# Mutating a minibinder against Mini-ribonuclease 3

The target was Mini-ribonuclease 3 from a Clostridiales bacterium.

Target sequence: MYSPLVWAYIGDAVYELRVRERLIEKSYAKPHTLHLRSIKLVNAKKQARILEGLEETLTEEEKTIARRARNTKNFHVPKGTSVAEYAKSTALEAVLGYHHINGNEKRKEEILEKIIILIEQNN

Starting binder: QYVPPSDAFLGEHRGYFKARRAGLASPAEAAAIARRGLRFLRENPVHPRIREIATRRNQFYVDEQ

Computed backbone of the complex, before any changes:
């Protein structure tokens, strides 16, 4: 059984890569332009808002994973991001990482699709 | 059997990538962290599902430099 920080580390990669892939799919962009677009969508504050939008869709198992992740030690919390927002970002990432590592691809993709919808609705 | 990285290693690396995304770390700082991640992946028996996606993420930050 992996720790919640393993799940969060992997889930952050899952989230970030999916968002960056979505941006490429929508337009041609140079690396600098992709970076500027992506930082608005992959930061901890945005991830906290995304988790709030998903809460009603989470299973009880996923809520347990999220709670465990919120209790992990925080490293390098960015200025302008509250501890509560950072903890929510960790929770979102842990749920994604859990499903990725355990091969629950259908559920992982369901959650990622909801994330993309939430990101695109806030335009 | 697979070797898990420590919580400190994972927390620092994830924290640096998030800091880079918030404009609080330079491309060079994130790339240095990513190179350590690639070295860990190269030197240890890591779960295949972790190896695949962590390699892609770390390589992205190396290339961004």
């Amino acid at each position: 059984m992996y720790s919640p920080l393993v799940w969060a580390y992997i889930g952050d990669a899952v989230y970030e890569l999916r968002v960056r892939e979505r941006l490429i799919e929508k337009s041609y962009a140079k690396p600098h332009t992709l970076h500027l677009r992506s930082i608005k969508l992959v930061n901890a504050k945005k991830q906290a808002r995304i988790l709030e939008g998903l809460e009603e869709t989470l299973t009880e198992e996923e809520k347990t994973i999220a709670r465990r992740a919120r209790n992990t030690k925080n490293f390098h919390v960015p200025k302008g991001t509250s501890v509560a927002e950072y903890a929510k970002s960790t929770a979102l990432e842990a749920v994604l990482g859990y499903h990725h590592i355990n091969g629950n691809e259908k559920r992982k993709e369901e959650i990622l699709e909801k994330i993309i919808i939430l990101i695109e609705q806030n335009n | 059997q697979y070797v898990p990285p420590s919580d400190a290693f994972l927390g620092e690396h994830r924290g640096y990538f998030k800091a880079r995304r918030a404009g609080l770390a330079s491309p060079a700082e994130a790339a240095a962290i990513a190179r350590r991640g690639l070295r860990f992946l190269r030197e240890n028996p890591v779960h295949p599902r972790i190896r695949e996606i962590a390699t892609r993420r770390n390589q992205f930050y190396v290339d961004e430099q």

None of these binders was made or assayed, so every structure and outcome is a computed prediction.

## Where helices 1 and 3 meet the target

The first mutant changed binder L to N at position 10 and R to Q at position 49. L10 had rested against target L5, V6 and Y9, while R49 had contacted target H100, I101 and G103 and formed a salt bridge with E105. The mutant ranked far worse than the starting design, which remained the incumbent, or best so far. No reliable complex emerged. Putting a polar amide on a hydrophobic patch may have been costly, but the two mutations could not be separated.

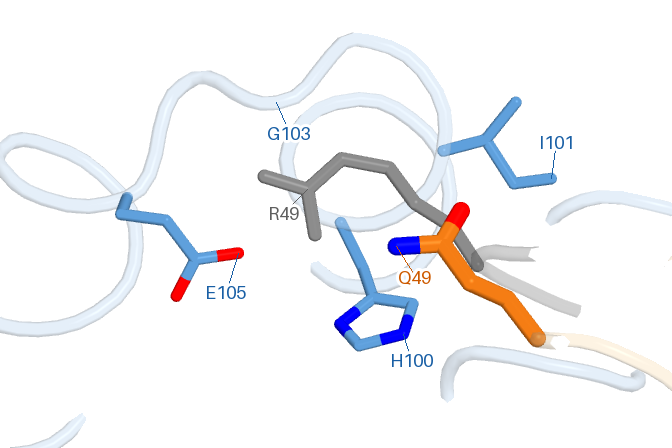
R to Q at position 49 near target H100 and E105, with the old side chain gray, the new one orange and target residues blue. The close-ups each come from a single predicted structure, whose polar contacts are dashed; only those that persist from model to model count as bonds in the text.

Next came R to M at position 14 and Y to F at position 61. R14 had touched target A8, Y9 and D12, hydrogen-bonded to T90 and paired with E93; Y61 had hydrogen-bonded to target E16. This pair ranked far worse. M14 kept only target A8 and Y9, and F61 had no lasting contact. Both mutations removed polar groups facing acidic residues, a plausible cause.

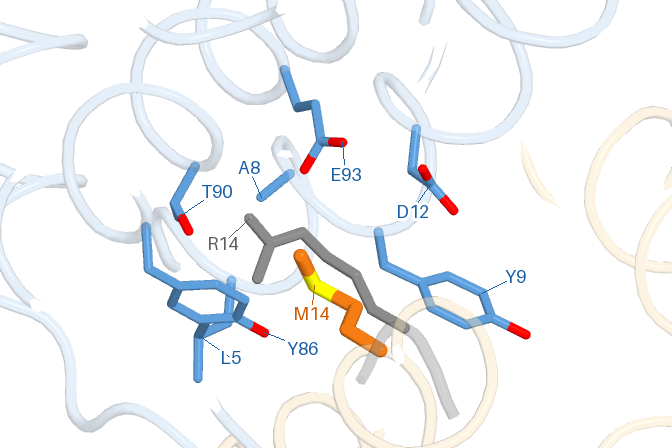
R to M at position 14 near target A8, Y9, T90 and E93.

The mutation I to L at position 53 altered a residue nestled among target I10, A13, V14, L17 and H100. The ranking hardly moved, and the incumbent stayed. Leucine kept all but I10, suggesting that the patch accepted either shape.

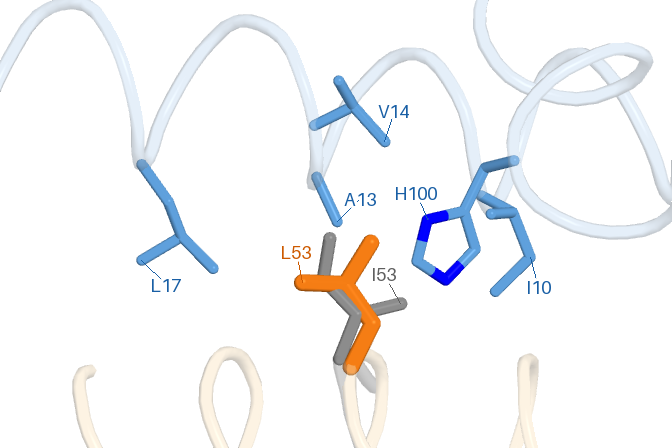
I to L at position 53 among target I10, A13, V14, L17 and H100.

Two aromatic residues were replaced together: Y to V at position 16, which had touched target H76, and F to I at position 60, which had touched target R20. The mutant ranked better and became the incumbent. V16 made no steady contact, while I60 reached target L17 as well as R20. The branched chain may have fitted better there, although either mutation could have been responsible.

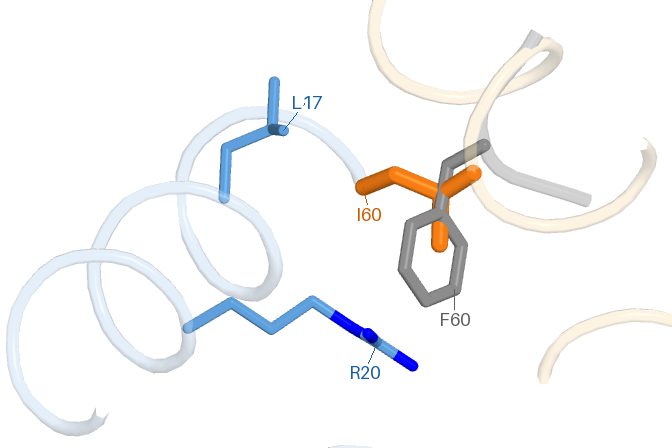
F to I at position 60 beside target L17 and R20.

Another mutant combined R to W at position 49, the partner of target H100 and E105, with Y to L at position 61, the partner of target E16. It ranked far worse, and no dependable pose was found. Tryptophan's bulk or the loss of the tyrosine's hydrogen bond might have explained this.

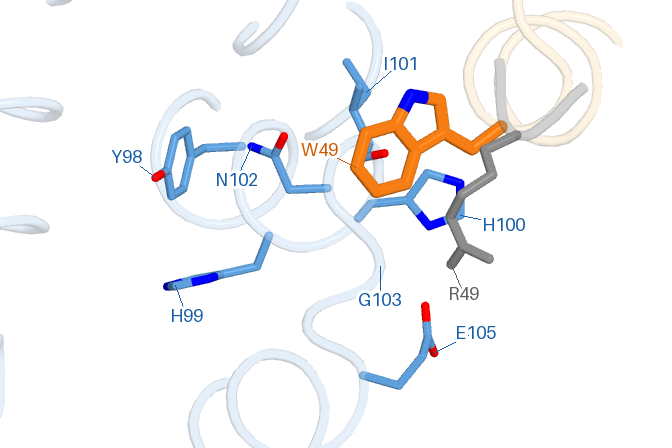
R to W at position 49, overlaid on the incumbent's pose near target H100, I101 and E105.

The mutation R to H at position 14 came with I to V at position 60. R14 had bonded to target Y86, T90 and E93, and I60 had leaned on target L17 and R20. The pair ranked about level with the incumbent and was not kept. V60 lost target L17, but H14 hydrogen-bonded to target E93 and touched A8, Y9 and D12, perhaps standing in adequately for arginine.

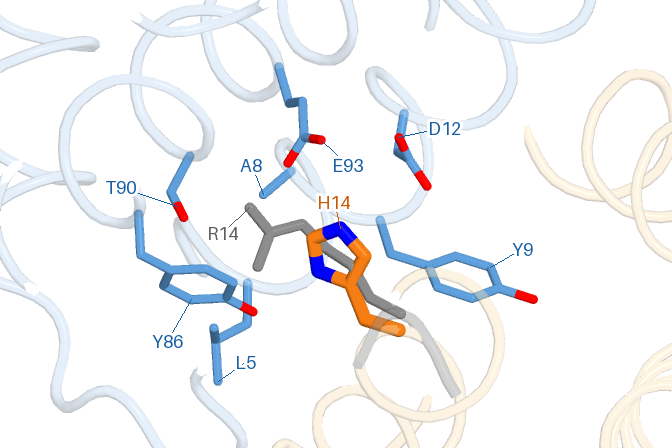
R to H at position 14 near target A8, Y9, D12 and E93.

## Around target Y9 and the acidic patch

A single mutation, R to Q at position 57, removed salt bridges to target D12 and E16 and a hydrogen bond to the backbone of Y9. It ranked better and was carried forward. Q57 hydrogen-bonded to both acids and still touched target A13, while binder A54 gained contact with target Y9. The shorter side chain may have let helix 3 settle more comfortably, showing that a salt bridge need not be the best option beside an acid.

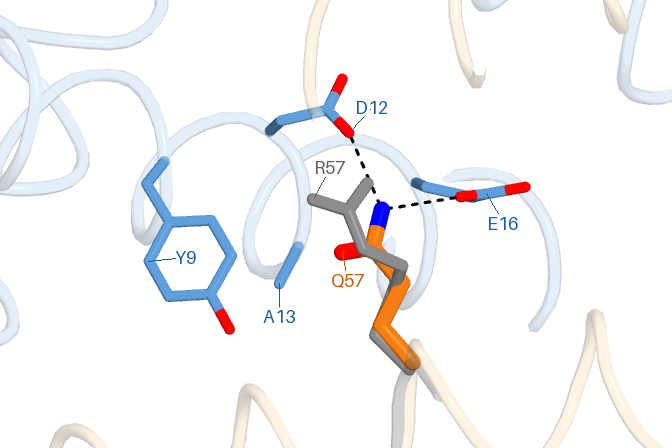
R to Q at position 57 near target Y9, D12, A13 and E16.

The alanine against target Y9 was then enlarged, A to L at position 54. The result ranked worse. Leucine added target I10, but binder D7 and R14 lost hydrogen bonds to target S3 and S89, respectively. The extra bulk probably nudged the binder out of place.

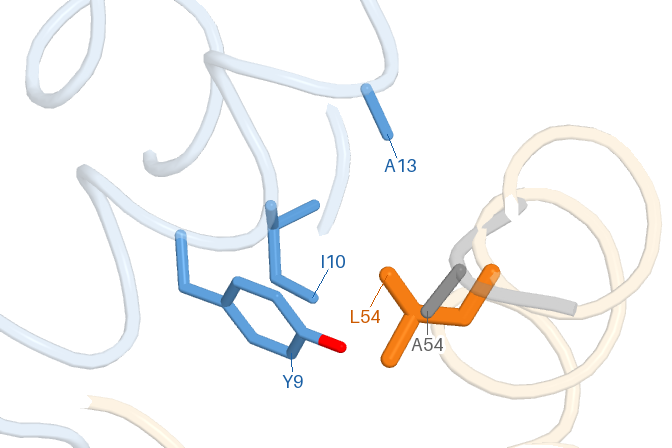
A to L at position 54 beside target Y9, I10 and A13.

In helix 1, E to R at position 12 accompanied K to F at position 18. E12 had touched target H76; K18 had formed salt bridges with target D12 and E93 and a hydrogen bond with Q47. Together they ranked far worse. R12 found no stable partner, and F18 kept only packing against target P78 and Y86. Losing the charge between those acids was a likely contributor.

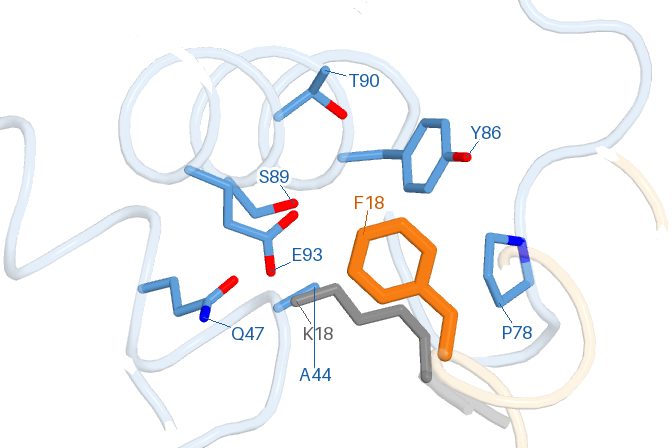
K to F at position 18 near target Q47, P78, Y86 and E93.

The following mutant carried A to I at position 8, which had no steady contact, and I to L at position 50, which had packed against target Y2, I10 and I101. It ranked worse than the incumbent. I8 still stayed clear of the target, whereas L50 traded target Y2 and I101 for Y9. Isoleucine's branching may have suited this pocket better, though an indirect effect of position 8 remained possible.

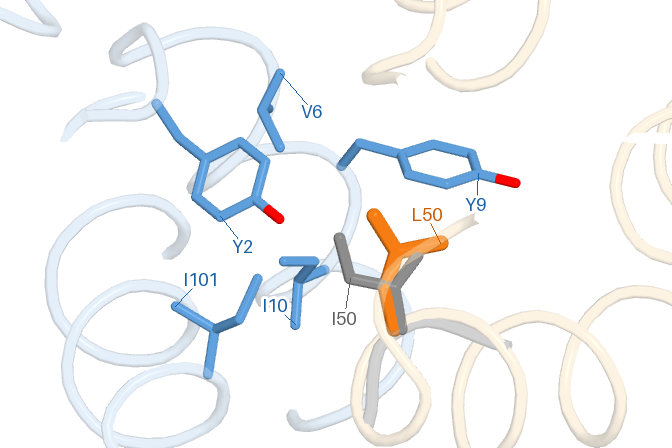
I to L at position 50 among target Y2, Y9, I10 and I101.

Two arginines changed at once: R to Q at position 14, which had bonded to target Y86, S89, T90 and E93, and R to M at position 49, which had engaged target H100, I101 and E105. A worse ranking followed. Q14 still hydrogen-bonded to target E93 but otherwise shifted to A8 and Y9, and M49 lost the salt bridge. Binder K18 also let go of target D12 and Q47, so disruption of that polar network may have mattered.

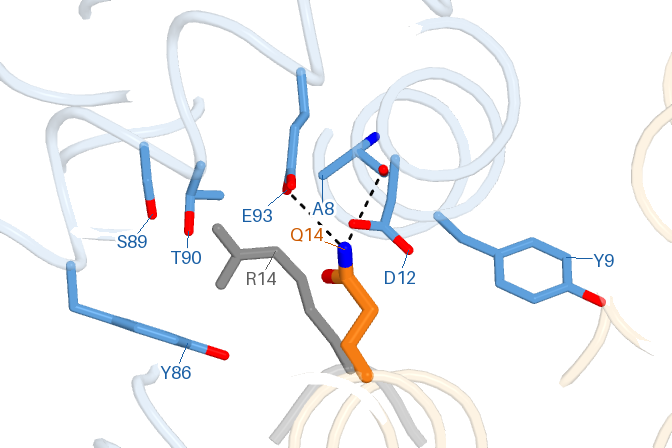
R to Q at position 14 near target A8, Y9, T90 and E93.

The mutation R to P at position 14 removed the same arginine, alongside N to V at position 58, which had only grazed target Y9. This mutant ranked far worse and yielded no trustworthy complex. Proline cannot donate a backbone hydrogen bond and may have distorted helix 1, though valine's share was unknown.

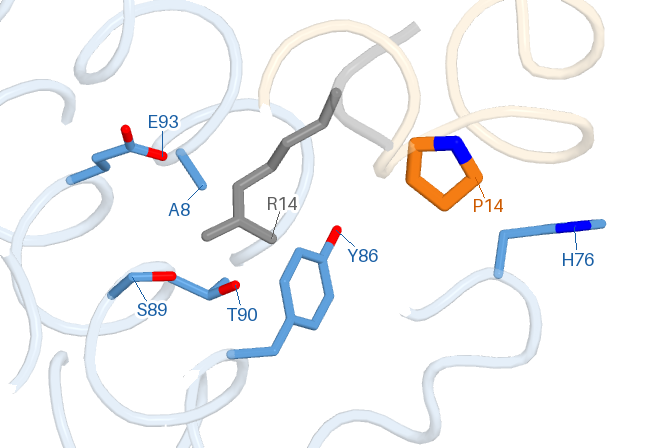
R to P at position 14 near target Y86, S89, T90 and E93.

## The loops and the rim

The next pair was G to R at position 11 and L to E at position 24. G11 had brushed target F75, H76 and Y86, and L24 had lain against target P78 and K79. Ranking better, this mutant took over as incumbent. R11 reached target L5 and K73, while E24 kept the old packing and added a hydrogen bond to the backbone of K79. Either a helix-friendly replacement for glycine or an acid near lysine could have helped.

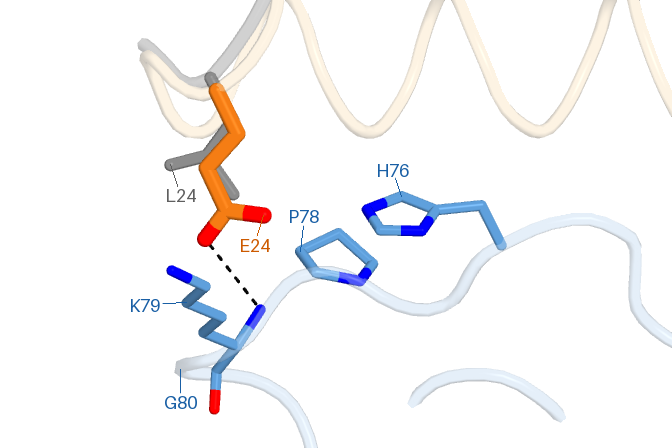
L to E at position 24 beside target P78 and K79.

A loop residue touching target I101 was mutated, H to D at position 47. The ranking was essentially unchanged, so histidine stayed. D47 gained a hydrogen bond to target Y2, but binder R49 lost some contact with target H100, possibly an even trade.

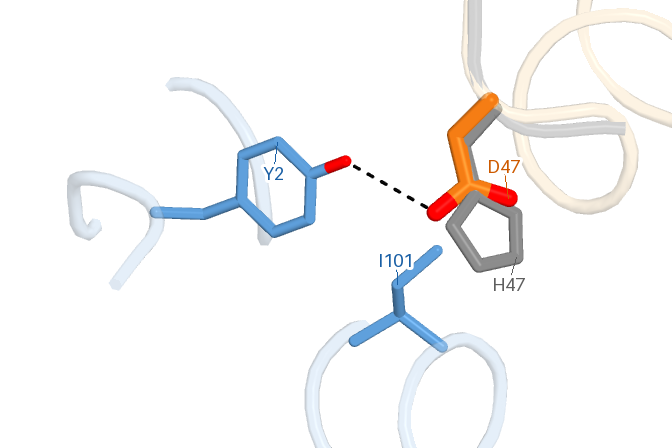
H to D at position 47 near target Y2 and I101.

On this newer incumbent, I to L at position 53 was tried again, against target A13, V14, L17 and H100. It ranked about the same and was left behind. Leucine kept all but A13, again suggesting tolerance for either hydrophobic shape.

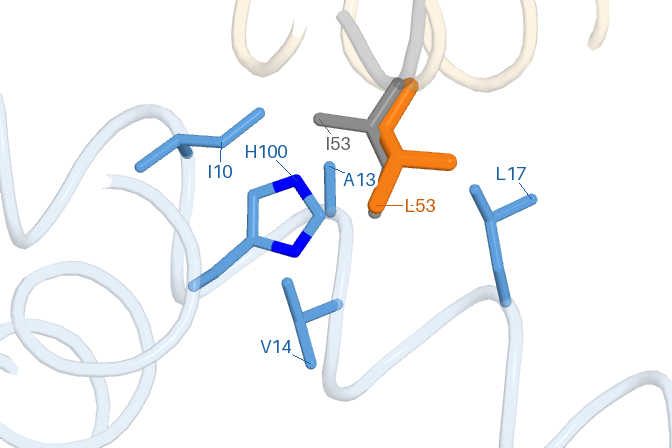
I to L at position 53 near target A13, V14, L17 and H100.

The mutation R to G at position 49 removed a side chain that had contacted target H100, I101 and E105 and sat near the like-charged K108. The mutant ranked no better or worse and was not adopted. Only the binder's backbone hydrogen bond to target H100 survived. The side chain thus seemed dispensable, shifting suspicion for the earlier losses toward the accompanying mutations, without clearing glutamine, tryptophan or methionine.

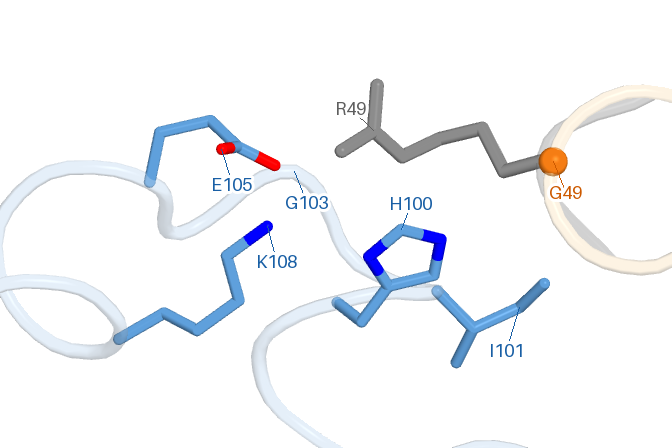
R to G at position 49 near target H100, E105 and K108.

Near the binder's N terminus, P to L at position 4 replaced a residue resting on target Y2 and V6. It ranked on a par with the incumbent, which stood. Leucine touched the same residues, so proline's rigidity appeared unnecessary.

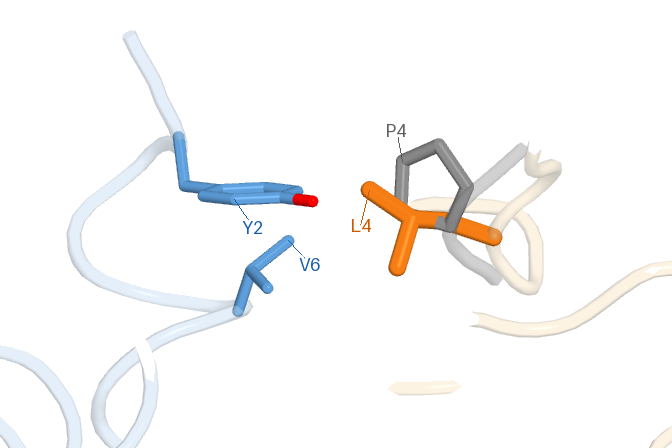
P to L at position 4 beside target Y2 and V6.

One mutant joined H to R at position 13, against target Y9, with Q to E at position 57, which had hydrogen-bonded to target D12 and E16. Its ranking was similar, and neither mutation was retained. R13 still touched target Y9, while E57 placed a negative charge beside both acids. The contacts did not explain why this was tolerated.

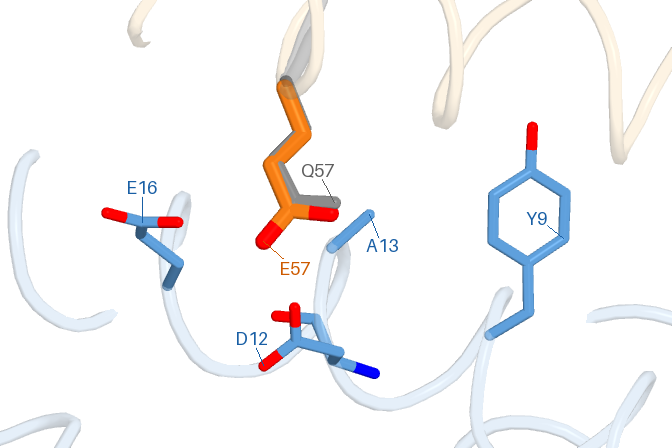
Q to E at position 57 near target D12, A13 and E16.

The reversal E to L at position 24 was paired with N to L at position 58. E24 had hydrogen-bonded to the backbone of target K79, and N58 by then to target Y9. The mutant ranked far worse. Both bonds vanished, although L24 kept its packing and L58 skimmed Y9. Those polar losses may have been responsible, in unknown proportions.

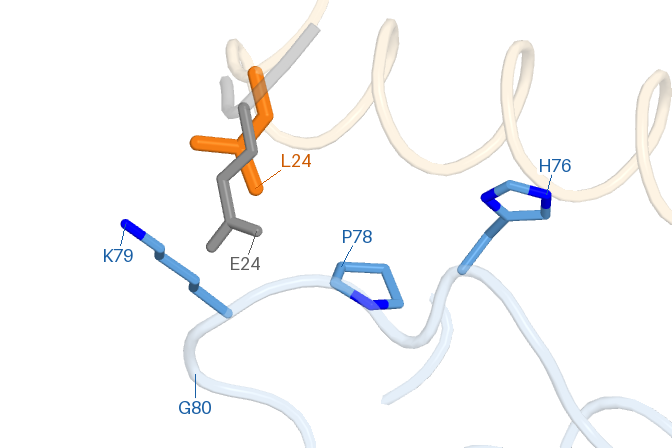
E to L at position 24 beside target P78 and K79.

## What the target wants

The best design ranked far better than the start and had a confidently predicted interface. It carried G to R at position 11, Y to V at position 16, L to E at position 24, R to Q at position 57 and F to I at position 60.

Final binder: QYVPPSDAFLREHRGVFKARRAGEASPAEAAAIARRGLRFLRENPVHPRIREIATRQNQIYVDEQ

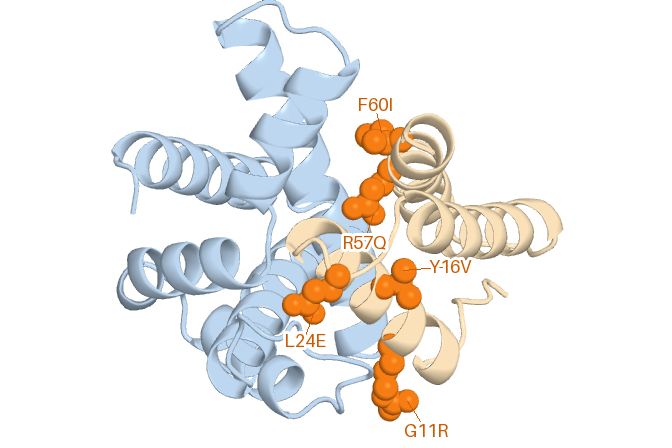
The final complex, with the target pale blue, the binder pale orange and side chains that differ from the start as orange spheres.

The predictions favored hydrophobic binder residues along the target's stretch from Y2 to L17: leucine at position 10, isoleucine at 50, isoleucine or leucine at 53, and a small alanine at 54.

Facing target D12, E16 and E93, they favored polar partners: arginine or perhaps histidine at binder position 14, lysine at 18, glutamine over arginine at 57, and tyrosine at 61. Binder R21 also bridged to target D12 and E16 but was never varied. At the rim, the favored design had R11, E24, N58 and I60, while binder positions 4, 47 and 49 each tolerated a substitution.

The predictions argued against bulk at position 54. From paired mutations, and so less certainly, they also argued against a polar residue at 10, proline at 14, and nonpolar replacements at 14, 18, 24, 58 and 61.